# Minibinder mutations against a YCII-related domain-containing protein

Target, a YCII-related domain-containing protein: MTEYLIAFNDEWVPPHTADEIREKSRTSRAVIAEMRAEGVLVFSNGGLDRSTAVCNVELVDGEPVFTDGPYAETKEHLGGFAVVDVPDDAAARYWAGRLATALDWPQEVHRFGGPGEARGGGPGEPAGTPGQP

Starting minibinder: SEREREKRRQLKDNLELFREILAENGIEMSEEEAVEFLDEIFSSPDANRKLAEFLKNLPPEDADIAFYAALSILKILNQ

Here is the predicted structure of the unmutated complex.
Amino acid sequence: MTEYLIAFNDEWVPPHTADEIREKSRTSRAVIAEMRAEGVLVFSNGGLDRSTAVCNVELVDGEPVFTDGPYAETKEHLGGFAVVDVPDDAAARYWAGRLATALDWPQEVHRFGGPGEARGGGPGEPAGTPGQP
Amino acid sequence: SEREREKRRQLKDNLELFREILAENGIEMSEEEAVEFLDEIFSSPDANRKLAEFLKNLPPEDADIAFYAALSILKILNQ
Repeated sequence: MTEYLIAFNDEWVPPHTADEIREKSRTSRAVIAEMRAEGVLVFSNGGLDRSTAVCNVELVDGEPVFTDGPYAETKEHLGGFAVVDVPDDAAARYWAGRLATALDWPQEVHRFGGPGEARGGGPGEPAGTPGQP
Repeated sequence: SEREREKRRQLKDNLELFREILAENGIEMSEEEAVEFLDEIFSSPDANRKLAEFLKNLPPEDADIAFYAALSILKILNQ
């Protein structure tokens, strides 16, 4: 079992018609319900864009320096994400495909576990209870 | 133009969806009131958070629909 990030940037979300919104609300909720029933959903949330960025932090001579808002050179901004706990990349691709289809906008998939990372994102740290969202 | 008429139709449809969801939940807004409300929200530095907070006590499906209707209005206006 490995955790995966399924994420999108706000800039990837197109406008939708009223009819599309009603349909996609129903289908996306069904996918989330299936993720919960399968016990794979760790966390999900959305509603992010450049205006929700509290600050960015850079190092200047080894010290943190805070500036309001998103990092100035960022052209695309995090829109939302889900974290899933699944056996492998194929399972992660399956759920990402389900979400992209239901939401009707693109998703990007990342596997957690970069070099030296494990304990910050490990089993006990997120403590996120399946079904918490 | 045809493009402008289509944008106006999409804005009207999404605004009406937003108003319908609110009305189904006991929140009545005229078309003018809804425009003013959304204009105030979208001019805020905390727009998405304020919108989500306003909608959080609605049933989850209704909150989602109203949120994305408002988001679609914002996206169309920024085209």

All structures and binding outcomes here were predicted by computer, and none was measured.

## 1. p.Tyr68Trp

Against the target, p.Tyr68Trp was predicted to perform better than the starting design. On binder helix 4, Tyr68 had rested against target Ile21 and Trp105. Tryptophan kept those contacts, reached target Lys24 and Ser25, and both touched and hydrogen-bonded to His16. Binder Ser72 lost contact with target Pro15, but the broader ring probably compensated by covering more surface. This variant became the template, the design on which further mutations were made.

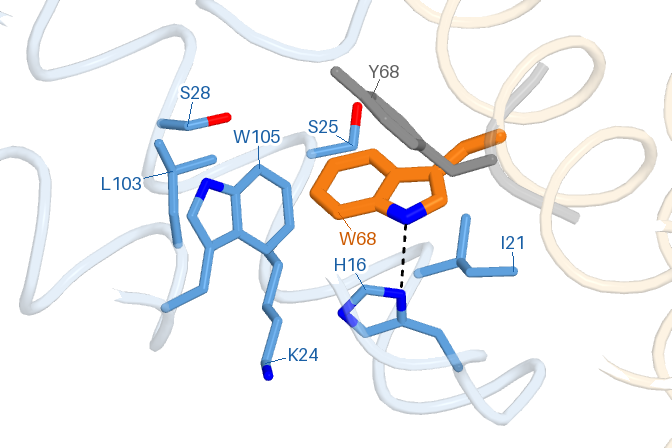
Binder p.Tyr68Trp (old side chain gray, new orange) among target residues in blue, including His16, Ile21 and Trp105. Throughout, dashed lines are the polar contacts of just the one model drawn; some don't hold up in repeat predictions, and the text doesn't count them.

## 2. p.Lys75Tyr

Tried p.Lys75Tyr; modelled binding dropped sharply. Lys75, on binder helix 4, had formed a salt bridge with target Asp10, hydrogen-bonded to its backbone and leaned on Val13. The variant could not be placed reliably on the target, plausibly because a neutral ring cannot replace that charge pairing. The template kept lysine.

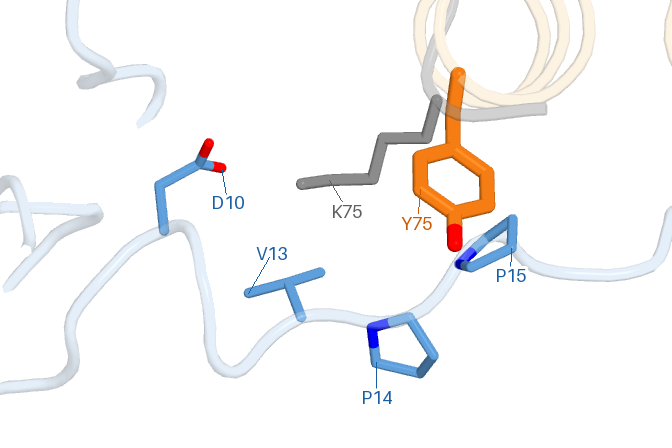
Binder p.Lys75Tyr, overlaid on the template's pose, near target Asp10, Val13 and Pro15.

## 3. p.Asn48Leu/p.Trp68Gln

With p.Asn48Leu/p.Trp68Gln, predicted binding came out far weaker than for the template. Asn48, on binder helix 3, had hydrogen-bonded to target Asp49 and the Gly47 backbone while touching Thr52. Leucine removed its polar amide, and glutamine removed the aromatic surface at binder position 68. No dependable binding arrangement emerged, and this step could not separate the effects. Neither mutation was kept.

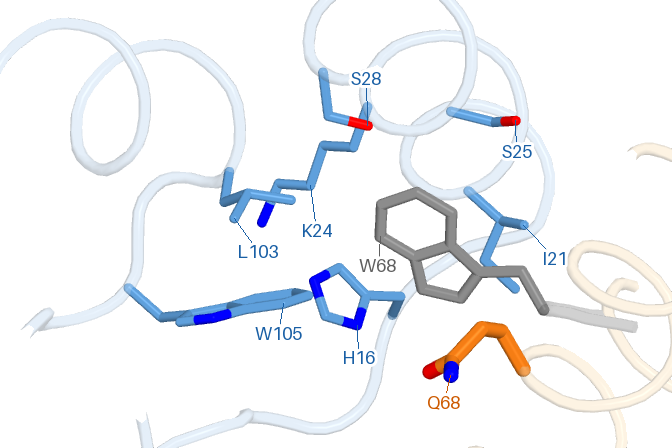
Binder p.Trp68Gln with target His16, Ile21, Lys24 and Trp105.

## 4. p.Asn48Tyr

Outcome for p.Asn48Tyr: binding was predicted to be looser than the template's. Tyrosine lay against target Gly47, Asp49 and Thr52 and still hydrogen-bonded to Asp49, but the bond to the Gly47 backbone was gone. In this setting, the added ring surface apparently did not repay that loss. The template was unchanged.

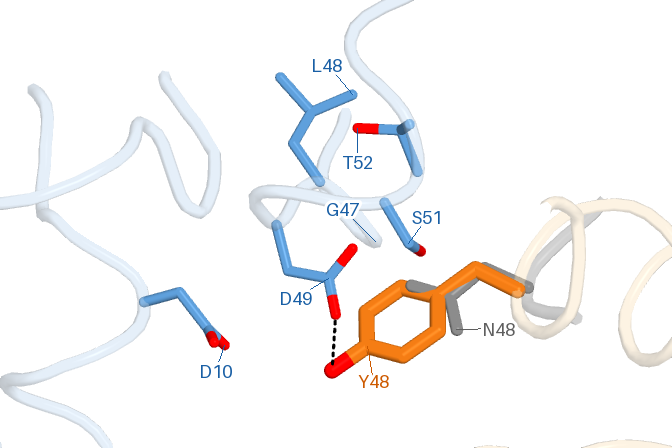
Binder p.Asn48Tyr beside target Asp10, Gly47, Asp49 and Thr52.

## 5. p.Asn48Leu

Here p.Asn48Leu was examined alone, and it greatly diminished computed binding. The complex had no trustworthy geometry. Leucine is close to asparagine in size, but its side chain cannot hydrogen-bond to the target's Gly47–Asp49 loop, which may explain the loss. This mutation could therefore have sufficed for the drop in step 3, and it was discarded.

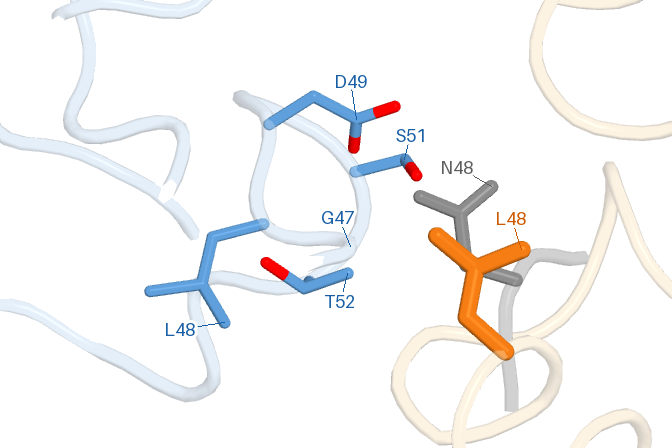
Binder p.Asn48Leu beside target Gly47, Asp49 and Thr52.

## 6. p.Lys75Arg

The p.Lys75Arg variant performed worse against the target than the template in the prediction. Arginine preserved the salt bridge to target Asp10 and the contact with Val13, but lost the hydrogen bond to the Asp10 backbone. Retaining the charge probably made it less damaging than tyrosine, while lysine's compact amino group seemed better suited to the backbone. Lysine stayed.

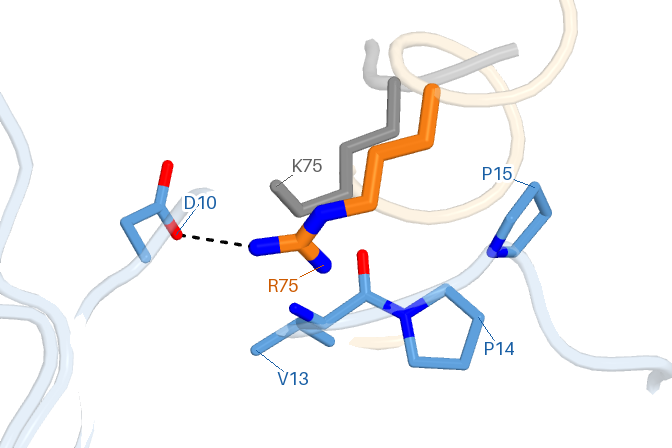
Binder p.Lys75Arg with target Asp10, Val13 and Pro15.

## 7. p.Leu17Ala/p.Ile65Lys

Tried p.Leu17Ala/p.Ile65Lys; binding fell steeply, according to the model. Leu17 on binder helix 1 had covered target Ala18, Ile21 and Arg22, and Ile65 on binder helix 4 had also met Ile21. Shrinking one and charging the other probably disrupted the nonpolar cover over this target helix. The variant's placement was uncertain, neither mutation could be blamed alone, and both were dropped.

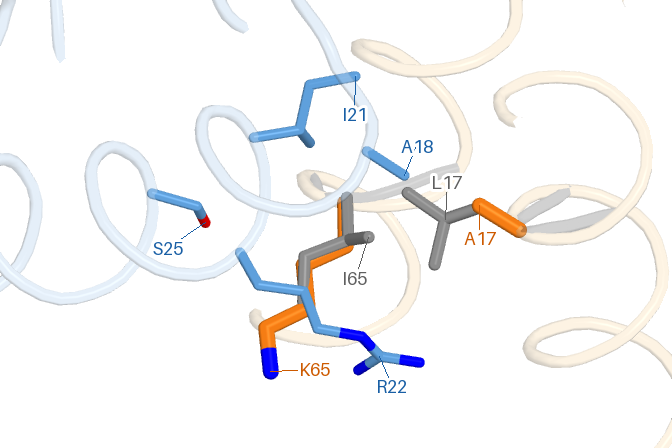
Binder p.Leu17Ala/p.Ile65Lys, overlaid on the template's pose, with target Ala18, Ile21, Arg22 and Ser25.

## 8. p.Glu61Gln/p.Phe67Ala

With p.Glu61Gln/p.Phe67Ala, computed binding came out weaker than for the template. On binder helix 4, Gln61 still touched target Arg29 but lacked glutamate's complementary charge, while Ala67 gave up phenylalanine's contact with target Gly47. Target Ser25 gained contact with binder Ile65 and lost a hydrogen bond to binder Asp64. Either mutation could have been responsible, and neither was retained.

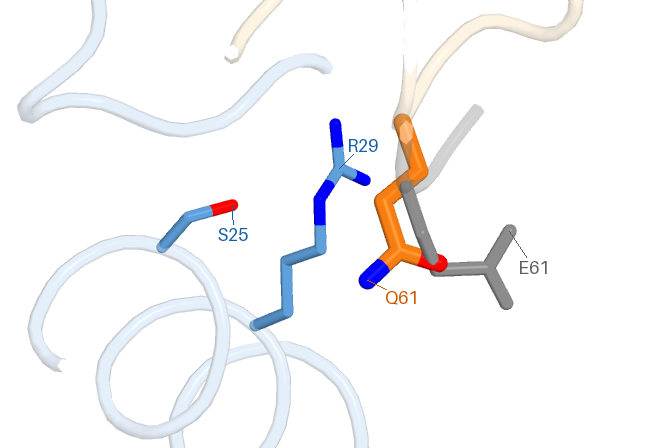
Binder p.Glu61Gln near target Ser25 and Arg29.

## 9. p.Lys75Leu

Outcome for p.Lys75Leu: binding was expected to be much looser than the template's. No reliable bound structure was obtained. Leucine might suit target Val13, but it offered Asp10 neither a positive charge nor a side-chain hydrogen bond, suggesting again that lysine's charged tip mattered. The template stood.

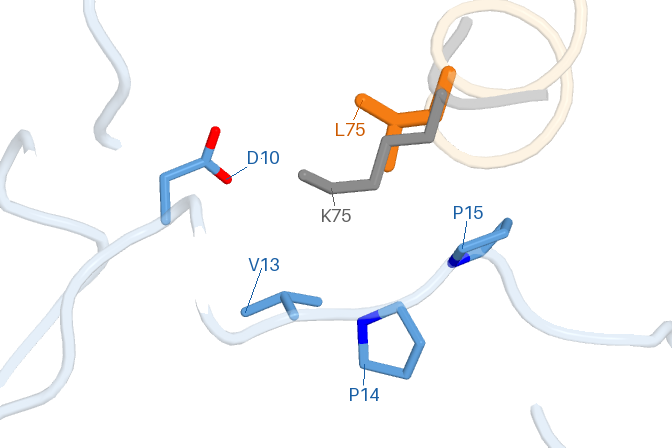
Binder p.Lys75Leu, overlaid on the template's pose, near target Asp10 and Val13.

## 10. p.Phe67Ile/p.Lys75Trp

Here p.Phe67Ile/p.Lys75Trp was examined, and predicted binding was severely diminished. The binder lost the ring beside target Gly47 and the charge beside target Asp10, and its bound position was unresolved. Earlier steps made the loss of Lys75 a likely cause, though isoleucine's contribution remained unknown. The pair was set aside.

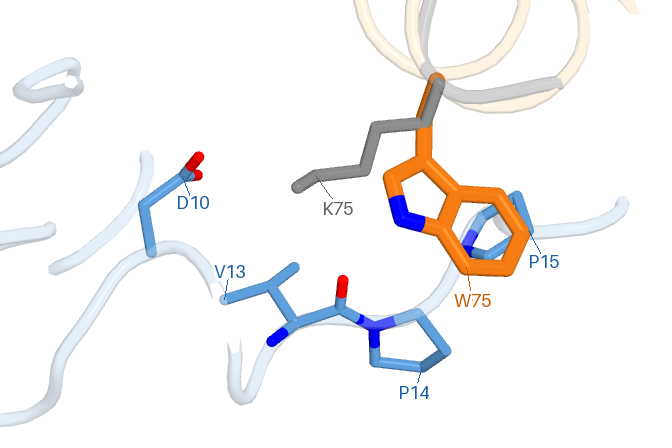
Binder p.Lys75Trp, overlaid on the template's pose, near target Asp10, Val13 and Pro15.

## 11. p.Asn14Arg/p.Asn48Gln

Against the target, p.Asn14Arg/p.Asn48Gln was predicted to perform far worse than the template. Asn14 on binder helix 1 had hydrogen-bonded to the backbone of target His16 and Ala18, as binder Asn48 had to target Gly47. Such bonds depend closely on distance, so the longer replacements may have overshot. The modelled complex was too uncertain to confirm this, and both asparagines stayed.

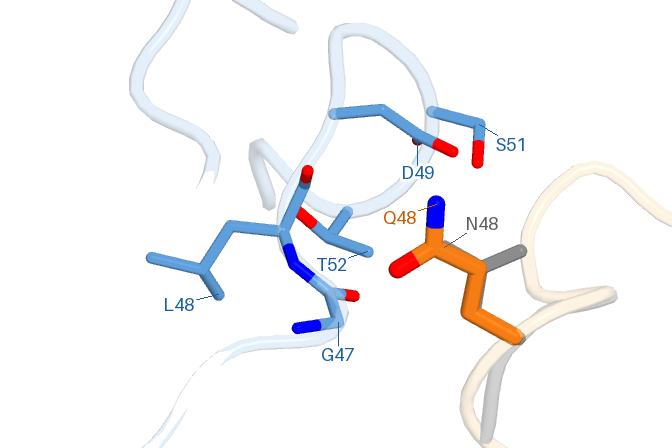
Binder p.Asn48Gln, overlaid on the template's pose, beside target Gly47, Asp49 and Thr52.

## 12. p.Asn48Tyr/p.Leu77Glu

Tried p.Asn48Tyr/p.Leu77Glu; modelled binding rose greatly, and the variant became the template. Binder Tyr48 gave up asparagine's hydrogen bonds and its contact with target Thr52. It instead hydrogen-bonded to target Asp10, lay along Asp10, Gly47, Leu48 and Asp49, and bonded through its own backbone to Ser51. Binder Gln10 gained contact with target Thr17 and binder Ser72 regained target Pro15, while binder Asp64 lost its hydrogen bond to target Ser25.

Position 77 on binder helix 4 made no lasting target contact as either leucine or glutamate. Yet tyrosine alone had been unfavorable in step 4, so Glu77 made the difference when Tyr48 was present. It may have shifted how the binder's helices sat, but the contacts did not reveal the mechanism.

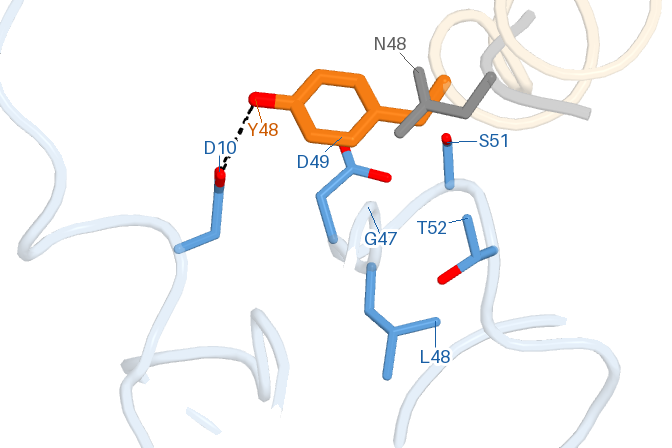
Binder p.Asn48Tyr with target Asp10, Gly47, Leu48, Asp49 and Ser51.

## 13. p.Tyr48Leu/p.Trp68Phe

With p.Tyr48Leu/p.Trp68Phe, predicted binding came out much weaker than for the new template. No convincing complex formed. Leucine could not supply tyrosine's hydrogen bond to target Asp10. Phenylalanine lacked the ring NH available to target His16 and was smaller than binder Trp68, which by now also reached target Leu103. Either loss could have mattered, and neither mutation was kept.

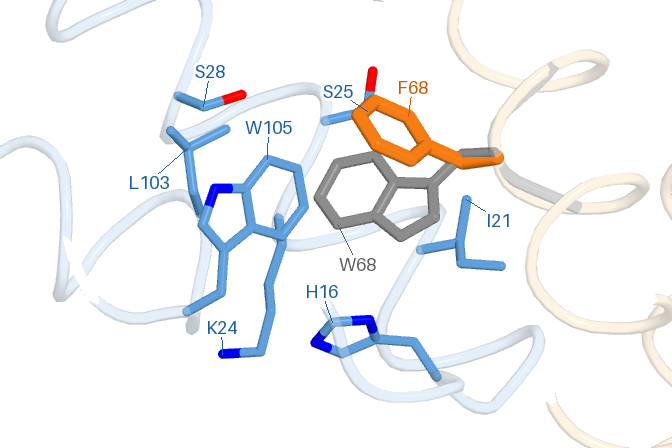
Binder p.Trp68Phe, overlaid on the template's pose, among target His16, Ile21, Leu103 and Trp105.

## 14. p.Tyr48Leu/p.Trp68Lys

Outcome for p.Tyr48Leu/p.Trp68Lys: computed binding was far looser than the template's. Lysine replaced a broad ring with a flexible, charged chain, probably a poor match for target Ile21, Leu103 and Trp105 or the like-charged Lys24. However, the binder's orientation was uncertain, and the accompanying leucine obscured lysine's own effect. The template was retained.

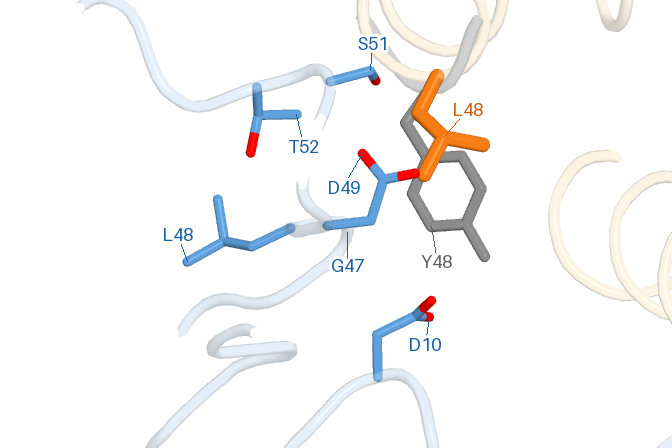
Binder p.Tyr48Leu, overlaid on the template's pose, near target Asp10, Gly47 and Asp49.

## 15. p.Tyr48Met/p.Ser72Gln

Here p.Tyr48Met/p.Ser72Gln was examined, and it sharply reduced predicted binding. Methionine lacked the ring and hydroxyl that had engaged target Asp10. Ser72 on binder helix 4 had sat against target Pro15 and hydrogen-bonded to the His16 backbone, where glutamine may have been too long. Without a credible bound structure, both explanations stayed tentative. The pair was discarded.

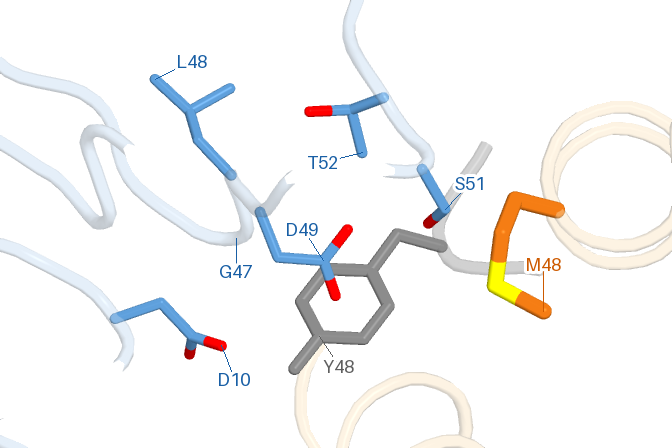
Binder p.Tyr48Met beside target Asp10, Gly47, Asp49 and Ser51.

## 16. p.Asp13Glu/p.Glu61Asp

The p.Asp13Glu/p.Glu61Asp variant performed worse than the template in the model. Position 13 on binder helix 1 only grazed target Ala18 before and after. Binder Asp61 kept contact with target Arg29 and added a salt bridge to it, but binder Tyr48 lost its backbone bond to target Ser51, and binder Phe67 left target Gly47. Those losses may have outweighed the new charge pair. Neither mutation was carried forward.

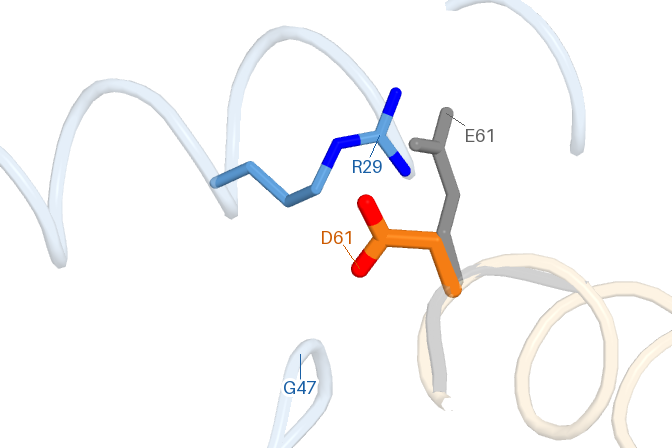
Binder p.Glu61Asp, with the template overlaid on the new pose, and target Arg29 and Gly47.

## 17. p.Ala69Leu

Tried p.Ala69Leu; predicted binding dropped heavily. Ala69 on binder helix 4 had just brushed target Ile21, whereas leucine pressed against Ala18 and Ile21. Binder Tyr48 gained contact with target Thr52, and binder Asp64 added contacts with target Ser25 and Arg29. However, binder Gln10 lost target Thr17, binder Leu17 lost target Ile21, and binder Glu20 lost its salt bridge to target Arg22. The extra bulk probably wedged helix 1 away from the target, and alanine stayed.

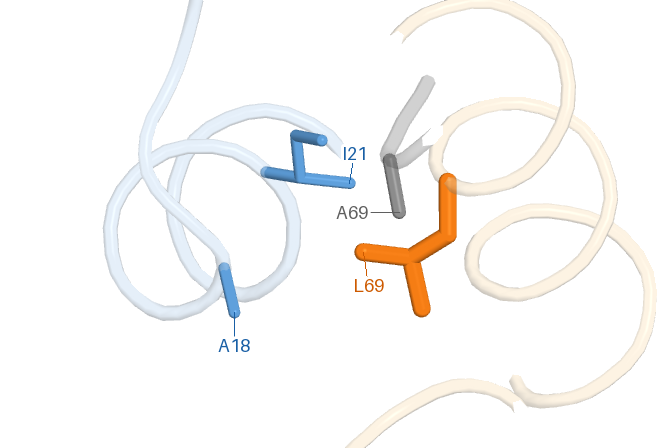
Binder p.Ala69Leu beside target Ala18 and Ile21.

## 18. p.Leu71His

With p.Leu71His, modelled binding came out far weaker than for the template. Leu71 on binder helix 4 had made only glancing contact with target Val13. Histidine hydrogen-bonded to target Asp10, while binder Tyr48 lost its bond and contact with that residue and its backbone bond to target Ser51. Histidine appeared to displace a more valuable partner of Asp10, and it was not kept.

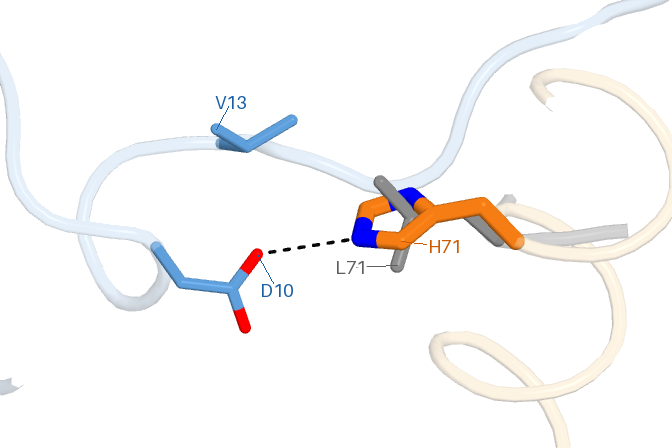
Binder p.Leu71His near target Asp10 and Val13.

## The resulting design and the target's preferences

The best design overall was p.Asn48Tyr/p.Tyr68Trp/p.Leu77Glu, reached in step 12. Its interface was modelled with confidence, and its predicted binding was far better than the starting design's.

Final minibinder: SEREREKRRQLKDNLELFREILAENGIEMSEEEAVEFLDEIFSSPDAYRKLAEFLKNLPPEDADIAFWAALSILKIENQ

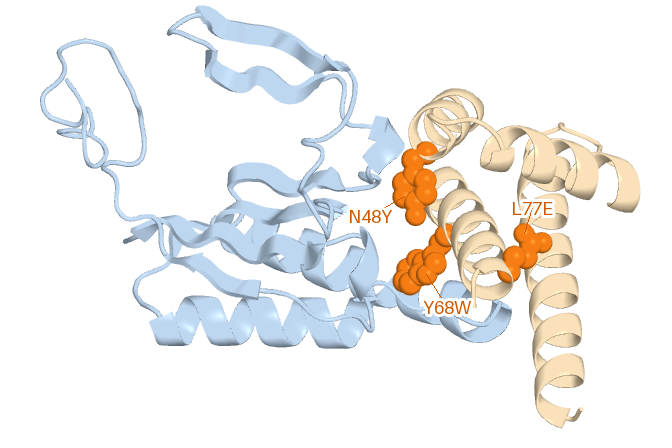
The whole final complex, with the target pale blue, the binder pale orange, and binder Tyr48, Trp68 and Glu77 as orange spheres.

The predictions favored a broad, hydrogen-bonding aromatic, tryptophan, at binder position 68, against target His16, Ile21 and Trp105. At target Asp10 they favored binder Lys75, which even arginine did not match, and binder Tyr48, which helped only alongside Glu77.

Supporting contacts came from short polar side chains at binder positions 14 and 72, bonded to the target backbone, and from nonpolar ones at 17, 67 and 76. Acidic binder residues at 20, 61 and 64 faced target Arg22 and Arg29. None of these supporting positions was mutated alone, so their individual value remained uncertain.

The predictions disfavored removing the charge at binder position 75, or placing leucine at 48, a bulky leucine at 69 or a competing histidine at 71. A new local contact was a poor trade when it cost helix 1 or Tyr48 part of its modelled hold on the target.